Mutating a minibinder against a YabP/YqfC family sporulation protein

The target was a YabP/YqfC family sporulation protein from Erysipelotrichaceae: MITMKRDQLMIEQYRRIRRAQSDQVEVEMEGYVLIIEGSDLVMQAMTKDEILLQGSLRCVRVAADAQ

The starting design was a 79-residue minibinder: SVKKGKLIETFIIEGDLEKELKRVRKESAKAFEKADEVEIKVKFKGYSEKDAQEAFLKKFLIVPEAAKGKSFIITKEVN

A model of the two together, with the target as the first chain:
Amino acid sequence: MITMKRDQLMIEQYRRIRRAQSDQVEVEMEGYVLIIEGSDLVMQAMTKDEILLQGSLRCVRVAADAQ
Amino acid sequence: SVKKGKLIETFIIEGDLEKELKRVRKESAKAFEKADEVEIKVKFKGYSEKDAQEAFLKKFLIVPEAAKGKSFIITKEVN
């Protein structure tokens, strides 16, 4: 069952983690970089290419690769 | 190709959360059609931090098709 009550972010099919700090997580995705800023950020691996991000999120940035 | 500069849009969410989220998604899609780089600021008024974050994540998961392949920033503020 998928619930919409979660306040956590699931990141799927990531290529690698570029940075993981309590205030910033940078994830290399296919074709873009996902940058998440906040506080008390904690990553927990769910499967080989899936991670659950917990904590307070303030900003989500997507930086697409060059056109 | 680069067509336009950066566009910053601010949306205030209060009252009916589901109705407001639907509105913001529709309006933000128009912003992505106008610019190559977009920043969306979402201000949640009258909600707890937990409720605002849940809603914020729900909005991110349904990012408009117009935003695919583009760079963007979505920022949450809770009042």
């Amino acid at each position: 069952m998928i619930t919409m009550k979660r306040d956590q972010l699931m990141i799927e099919q990531y290529r690698r983690i570029r940075r993981a700090q309590s205030d910033q997580v940078e994830v290399e995705m296919e074709g873009y970089v996902l940058i998440i800023e906040g506080s008390d950020l904690v990553m927990q691996a769910m499967t080989k290419d899936e991670i659950l991000l917990q904590g307070s999120l303030r900003c989500v940035r997507v930086a697409a690769d060059a056109q | 190709s680069v067509k336009k500069g950066k566009l910053i849009e601010t949306f205030i969410i209060e009252g009916d959360l589901e109705k407001e989220l639907k509105r913001v998604r529709k309006e933000s899609a128009k912003a992505f059609e106008k610019a190559d780089e977009v920043e969306i600021k979402v201000k949640f008024k009258g909600y707890s931090e937990k409720d605002a974050q849940e809603a914020f994540l729900k909005k991110f998961l349904i990012v408009p098709e117009a935003a695919k392949g583009k760079s963007f920033i979505i920022t949450k503020e809770v009042n």

Nothing was measured in a lab; every structure and outcome here was a computed prediction.

The first variant carried F56L, in the binder's second helix, where the phenylalanine had rested against target V60. Checked in silico, it looked like a downgrade, and the starting design remained the incumbent, the best design so far. The variant could not be placed reliably on the target, so its contacts were unknown. Leucine may have been too small to replace the aromatic ring.

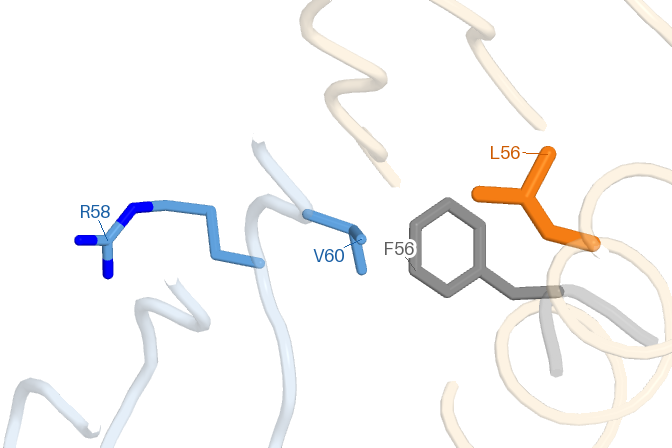
Binder mutation F56L is shown near target R58 and V60, with the old side chain gray, the new one orange and target residues blue. Only one of the repeated predictions is pictured each time, with dashes for its possible hydrogen bonds; only those that persist from model to model count as bonds in the text.

P64L replaced a proline in the same helix that had made no consistent contact with the target. The prediction was a large improvement, and this variant became the incumbent. The leucine lay against target I2 and V62, while binder I74 gained contact with target V60. Leucine probably helped by covering hydrophobic surface, and removing proline, which lacks a backbone amide hydrogen, may also have steadied the helix.

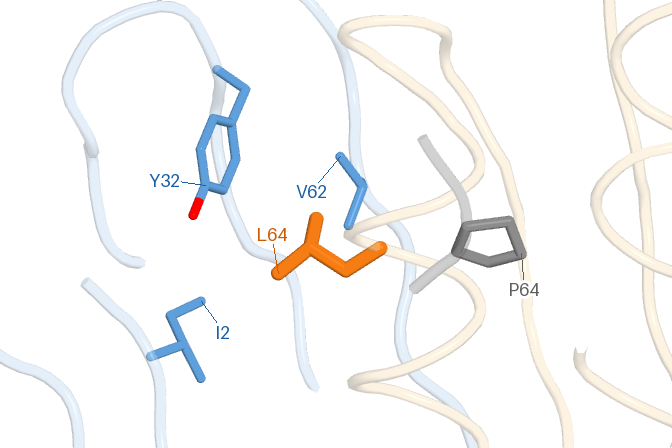
P64L is shown with target I2, Y32 and V62, the old binder laid onto the new pose.

Next came L57K with K58Y. Binder L57 had touched target M4, D7, Q8 and L9, and binder K58 had touched M4. The model suggested that affinity stayed about where it was, so neither mutation was kept. The new lysine reached target M4, L9 and L57 and hydrogen-bonded to the D7 backbone, while the tyrosine still met M4. Binder F56 and L61 gained contacts, but binder Q53 lost its bonds to target D7 and G55, so gains and losses may have cancelled.

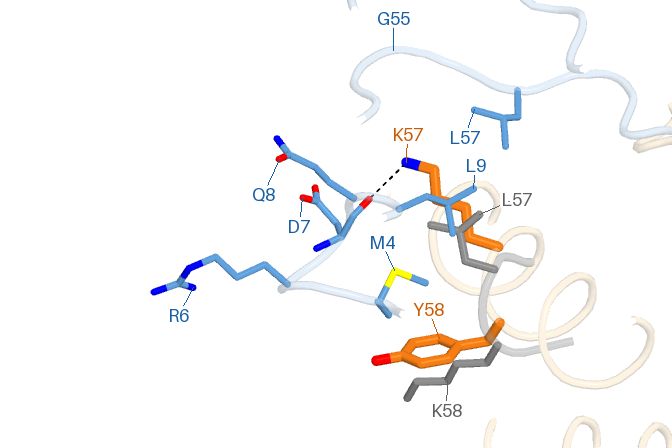
L57K and K58Y are shown with target residues including M4, D7, L9 and L57.

D51N and L57I changed a helix position without a steady target contact and the leucine that met target M4, D7, Q8 and L9. Together they greatly weakened predicted binding and were dropped. No dependable bound arrangement emerged, leaving no contacts to explain the loss or assign it to either mutation.

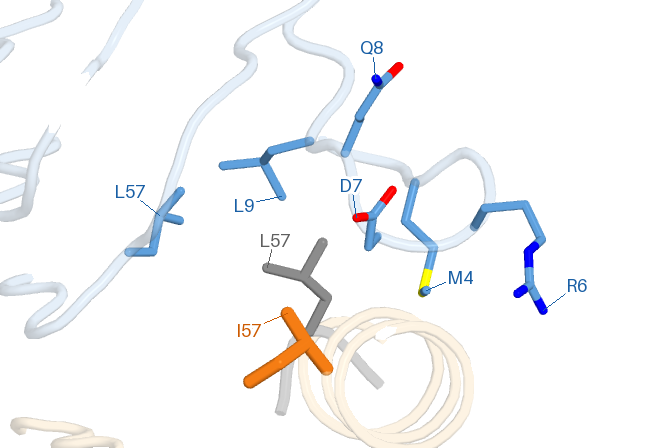
L57I is shown on the earlier design's pose, near target M4, D7, Q8 and L9.

Q53N and E54R altered neighbours in the helix. Binder Q53 had hydrogen-bonded to the backbone of target D7, G55 and L57, and binder E54 had lain against target R6 and D7. Judged against the incumbent, the computed effect was an improvement, and both mutations were carried forward with P64L. The shorter asparagine kept the G55 and L57 bonds, the arginine formed a salt bridge with D7, and binder E49 gained a hydrogen bond to target S56. Replacing a negative charge with a positive one beside an aspartate plausibly helped, although neither mutation was tested alone.

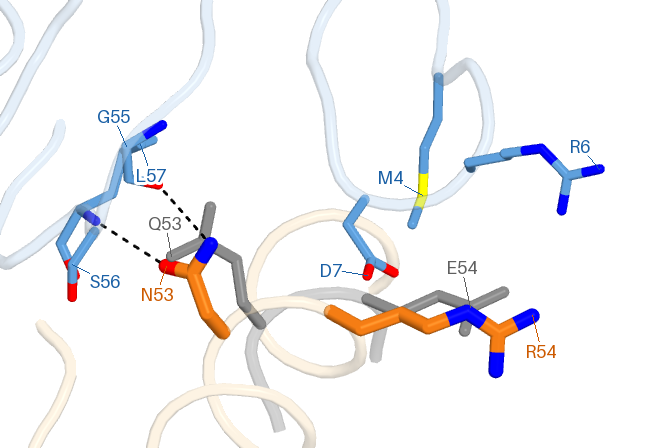
Q53N and E54R are shown with target R6, D7, G55, S56 and L57.

R54W and F60Y replaced that salt-bridging arginine and a phenylalanine seated among target I2, L9, L34 and V60. The pair was flagged as probably much looser than the incumbent in the prediction, and was set aside. Tryptophan touched target M4, R6 and D7 but could not form the salt bridge, while tyrosine kept the phenylalanine's neighbours. Losing the charge pair, placing a hydroxyl in a hydrophobic patch, or both could have been responsible.

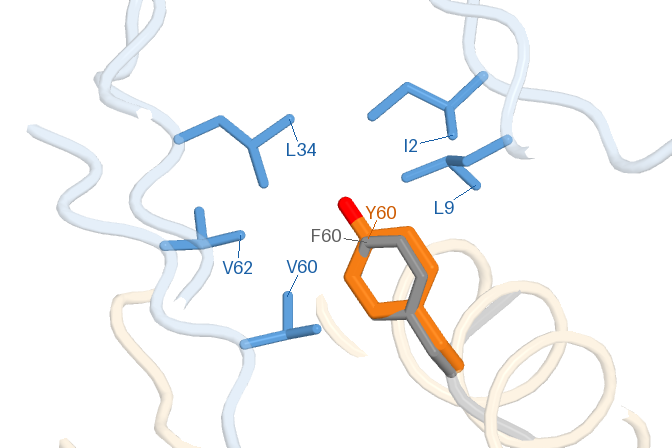
F60Y is shown among target I2, L9, L34, V60 and V62.

L57D came with T75W, in the binder's third strand. The leucine had contacted target M4, Q8, L9 and L57, and the threonine target C59. In silico this looked like a severe downgrade, and the incumbent stayed. The aspartate retained only M4, the tryptophan touched target R58 and C59, and binder E49 and N53 lost their hydrogen bonds to the target. A short, charged side chain probably suited leucine's largely nonpolar site poorly, though the tryptophan may have contributed.

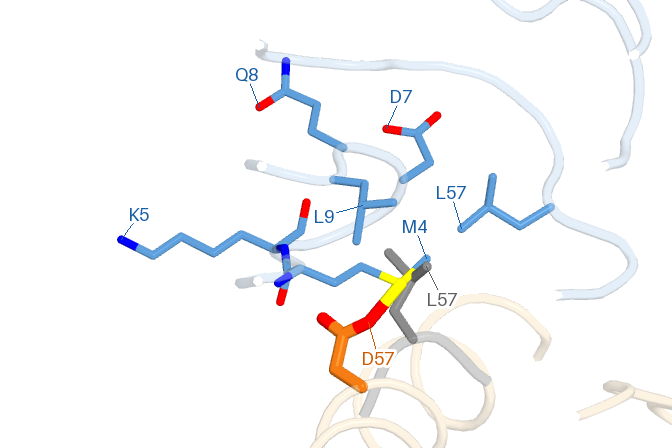
L57D is shown with target M4, D7, Q8, L9 and L57.

F56V and S71W changed the ring that now leaned on target L57 and a loop serine that hydrogen-bonded to the backbone of target A64. The predicted result was a major setback, and neither was kept. The model found no trustworthy placement for this variant. As with F56L, shrinking the ring may have hurt, but replacing the small serine with tryptophan was also a possible cause.

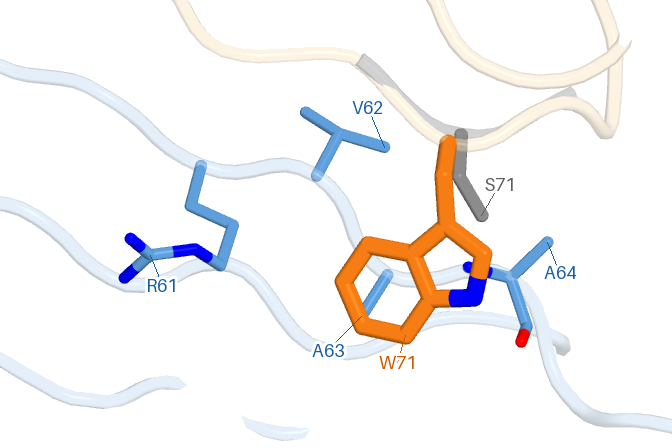
S71W is shown on the earlier design's pose, beside target R61, V62, A63 and A64.

F72W enlarged a strand residue that met target V62 through both its side chain and a backbone hydrogen bond. The model put affinity lower than before, so phenylalanine stayed. Tryptophan preserved both interactions, but binder F60 lost target I2, and binder L64 traded target V62 for Y32. The larger ring may have disturbed the surrounding hydrophobic packing.

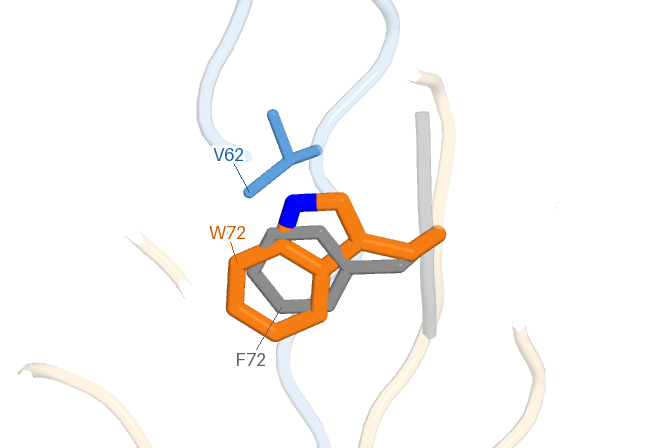
F72W is shown beside target V62.

N53H and L61F replaced the asparagine bonded to the backbone of target G55 and L57, and a helix leucine lying across target I2, T3 and M4. These mutations weakened modelled binding and were discarded. Histidine bonded to the target D7 backbone instead, and phenylalanine added target L9, while binder K58 lost target M4 and binder E49 lost target S56. The extra contact apparently did not offset these losses, but the two mutations' roles could not be separated.

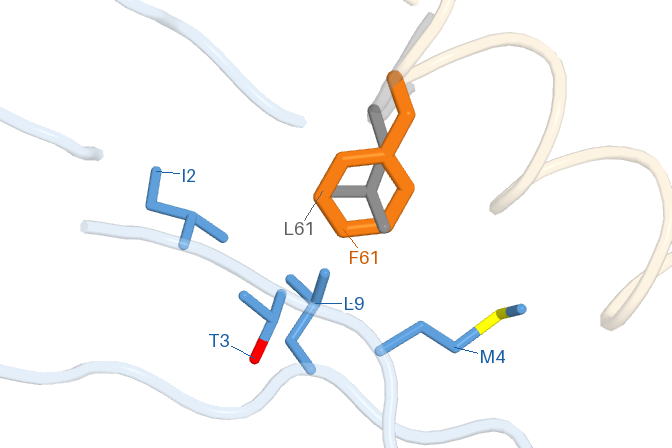
L61F is shown with target I2, T3, M4 and L9.

S71A removed the hydroxyl from the serine that had bonded to the backbone of target A64. Relative to the incumbent, the predicted effect was a reduction in binding, and serine was retained. Alanine only grazed target V62, A63 and A64. Because so little else changed chemically, the missing hydrogen bond was the likely cause.

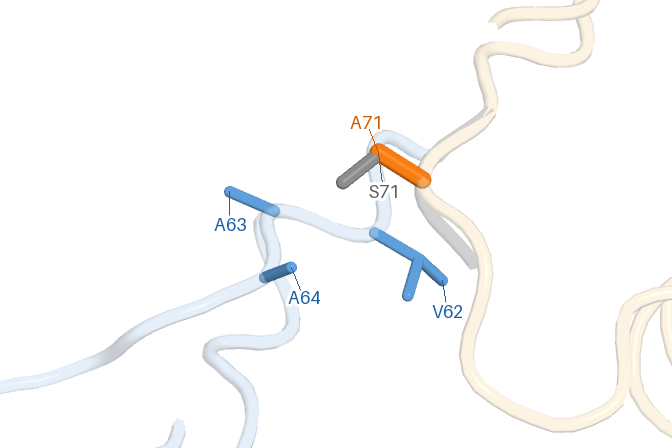
S71A is shown beside target V62, A63 and A64.

G69Q and K70Y altered the same loop, where the glycine had just brushed target A64 and the lysine target V62 and A64. The prediction flagged the pair as probably far looser than the incumbent, which stood. Both new residues merely skimmed A64, so contacts did not explain the result. The loop may have needed a backbone shape that glycine adopts easily.

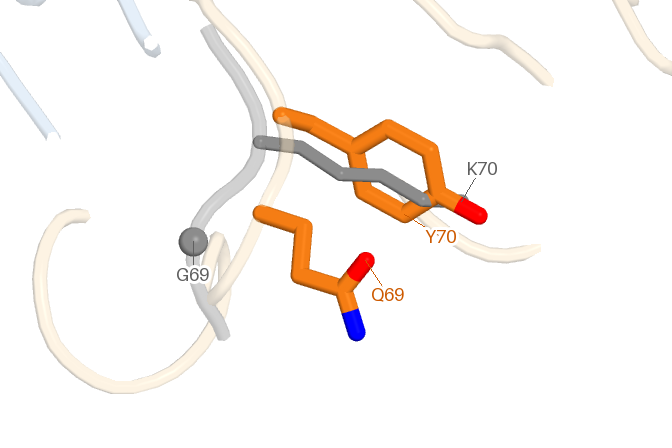
G69Q and K70Y are shown with no target residue close enough to draw.

L57I was then tried alone, at the leucine touching target M4, Q8, L9 and L57. Checked computationally, it looked like a wash, and leucine stayed. Isoleucine lost L9 but held the other neighbours, suggesting that a similar hydrophobic side chain sufficed. This cast suspicion on D51N in the earlier pair, although the incumbent had changed in between.

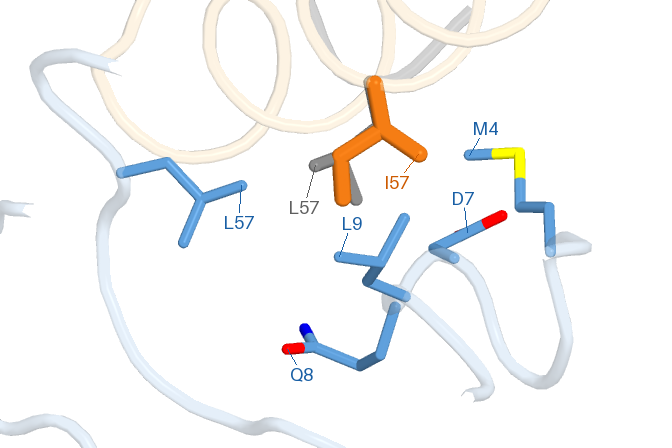
L57I is shown with target M4, D7, Q8, L9 and L57.

E49K and N53R replaced the helix residues that hydrogen-bonded to target S56 and to the backbone of target G55 and L57, respectively. The computed verdict was a setback, and both were dropped. Lysine found no lasting partner, arginine bonded to the target D7 backbone, and binder K76 lost its bonds to target S56 and L57. As with histidine, a larger residue at position 53 may have fitted this polar network poorly, and added positive charge may have displaced K76.

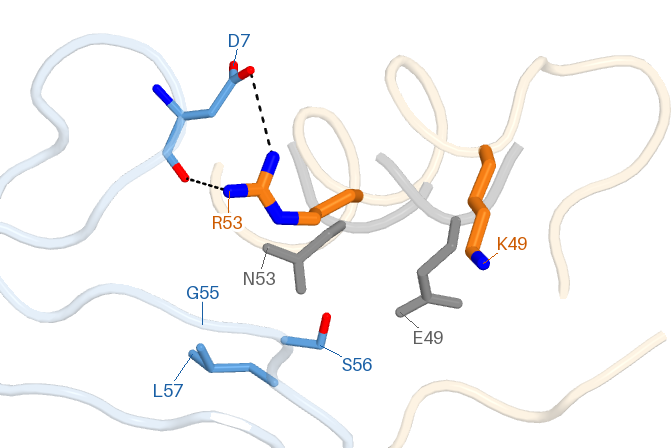
E49K and N53R are shown with target D7, G55, S56 and L57.

K58S and K70H replaced a helix lysine resting on target M4 and the loop lysine that scarcely reached target V62 and A64. The pair sharply weakened predicted binding and was not kept. Serine made only glancing contact with M4, and histidine remained as peripheral as the lysine before it. Reduced coverage of M4 offered a possible explanation.

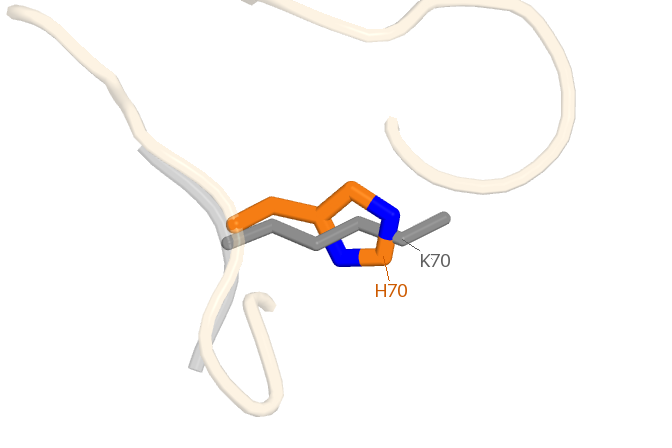
K70H is shown with no target residue near enough to draw.

K58S followed by itself, again removing the lysine that lay against target M4. Against the incumbent, its modelled effect was a reduction in binding, so lysine stayed. Serine again hardly reached M4. Side-chain reach probably mattered more than charge, since tyrosine had kept this contact in a neutral pair. The larger loss with K70H suggested that changing binder K70 carried its own cost, which the contacts did not explain.

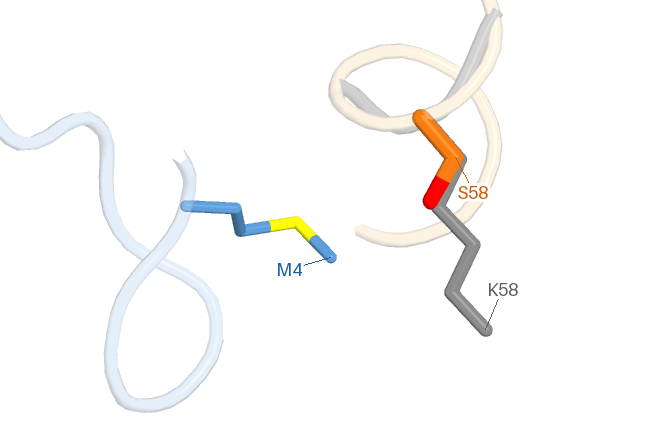
K58S is shown beside target M4.

F72Y added a hydroxyl to the strand phenylalanine that paired with and leaned against target V62. It was flagged as probably much looser in the model, and the incumbent was retained. Tyrosine kept both interactions, but binder L64 lost V62, as it had with F72W. The site may have had little tolerance for extra bulk or polarity, though the contacts alone did not account for so large a drop.

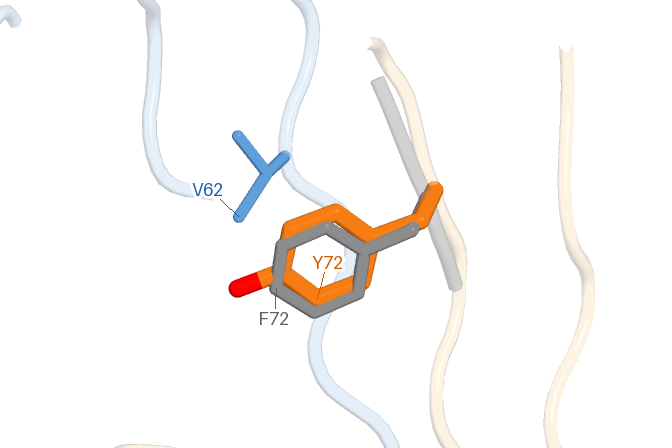
F72Y is shown next to target V62.

L61N and I73E replaced the leucine covering target I2, T3 and M4 and a strand isoleucine touching target R61. In silico the pair looked like a large downgrade and was discarded. Asparagine only brushed I2 and T3, while glutamate touched target C59 and R61 without forming a salt bridge. Binder L64 also lost target V62. Giving up hydrophobic contact probably hurt, although neither mutation was isolated.

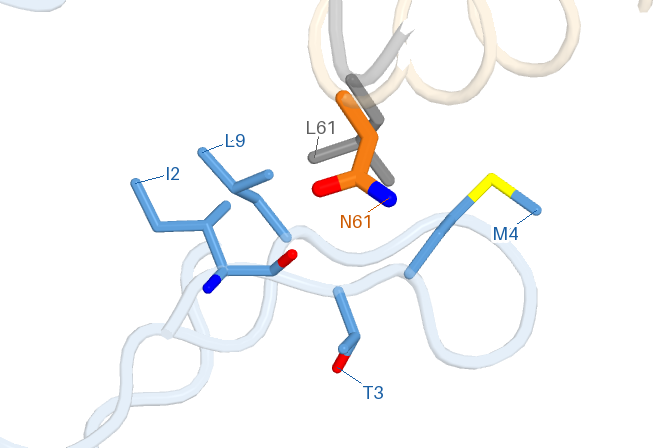
L61N is shown with target I2, T3, M4 and L9.

The best design overall carried P64L, Q53N and E54R, had a confidently modelled interface, and was predicted to bind far better than the start: SVKKGKLIETFIIEGDLEKELKRVRKESAKAFEKADEVEIKVKFKGYSEKDANRAFLKKFLIVLEAAKGKSFIITKEVN

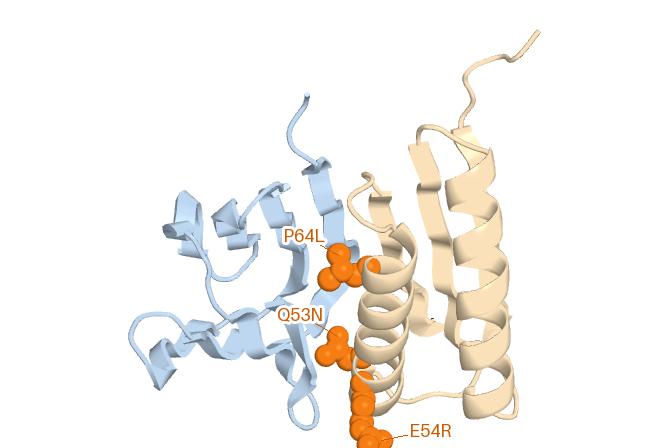
The final complex is shown with the target pale blue, the binder pale orange and side chains that differ from the start as orange spheres.

For this target, the predictions favored a binder that paired a strand with the target's backbone and laid a helix over its hydrophobic surface. Binder F72, I74 and K76 made the backbone pairing with target V62, V60 and R58, and serine at 71 added a hydrogen bond to target A64. On the helix, leucine at 64 gave the clearest single gain, joining F56, L57, F60 and L61 in the hydrophobic face. Binder position 57 tolerated isoleucine, and lysine in one pair, while 58 seemed to need enough length to reach target M4. At the polar end, the favored combination was N53 bonding to the target backbone and R54 pairing with target D7, with binder E49 bonding to target S56.

The predictions argued against shrinking binder F56 or K58, removing the S71 hydroxyl, or replacing F72 with a larger or more polar ring. With less certainty, because the mutations came in pairs, they also disfavored short polar residues at 57 and 61, larger residues in place of N53, and changes to loop positions 69 and 70, even though those lay at the fringe of the interface.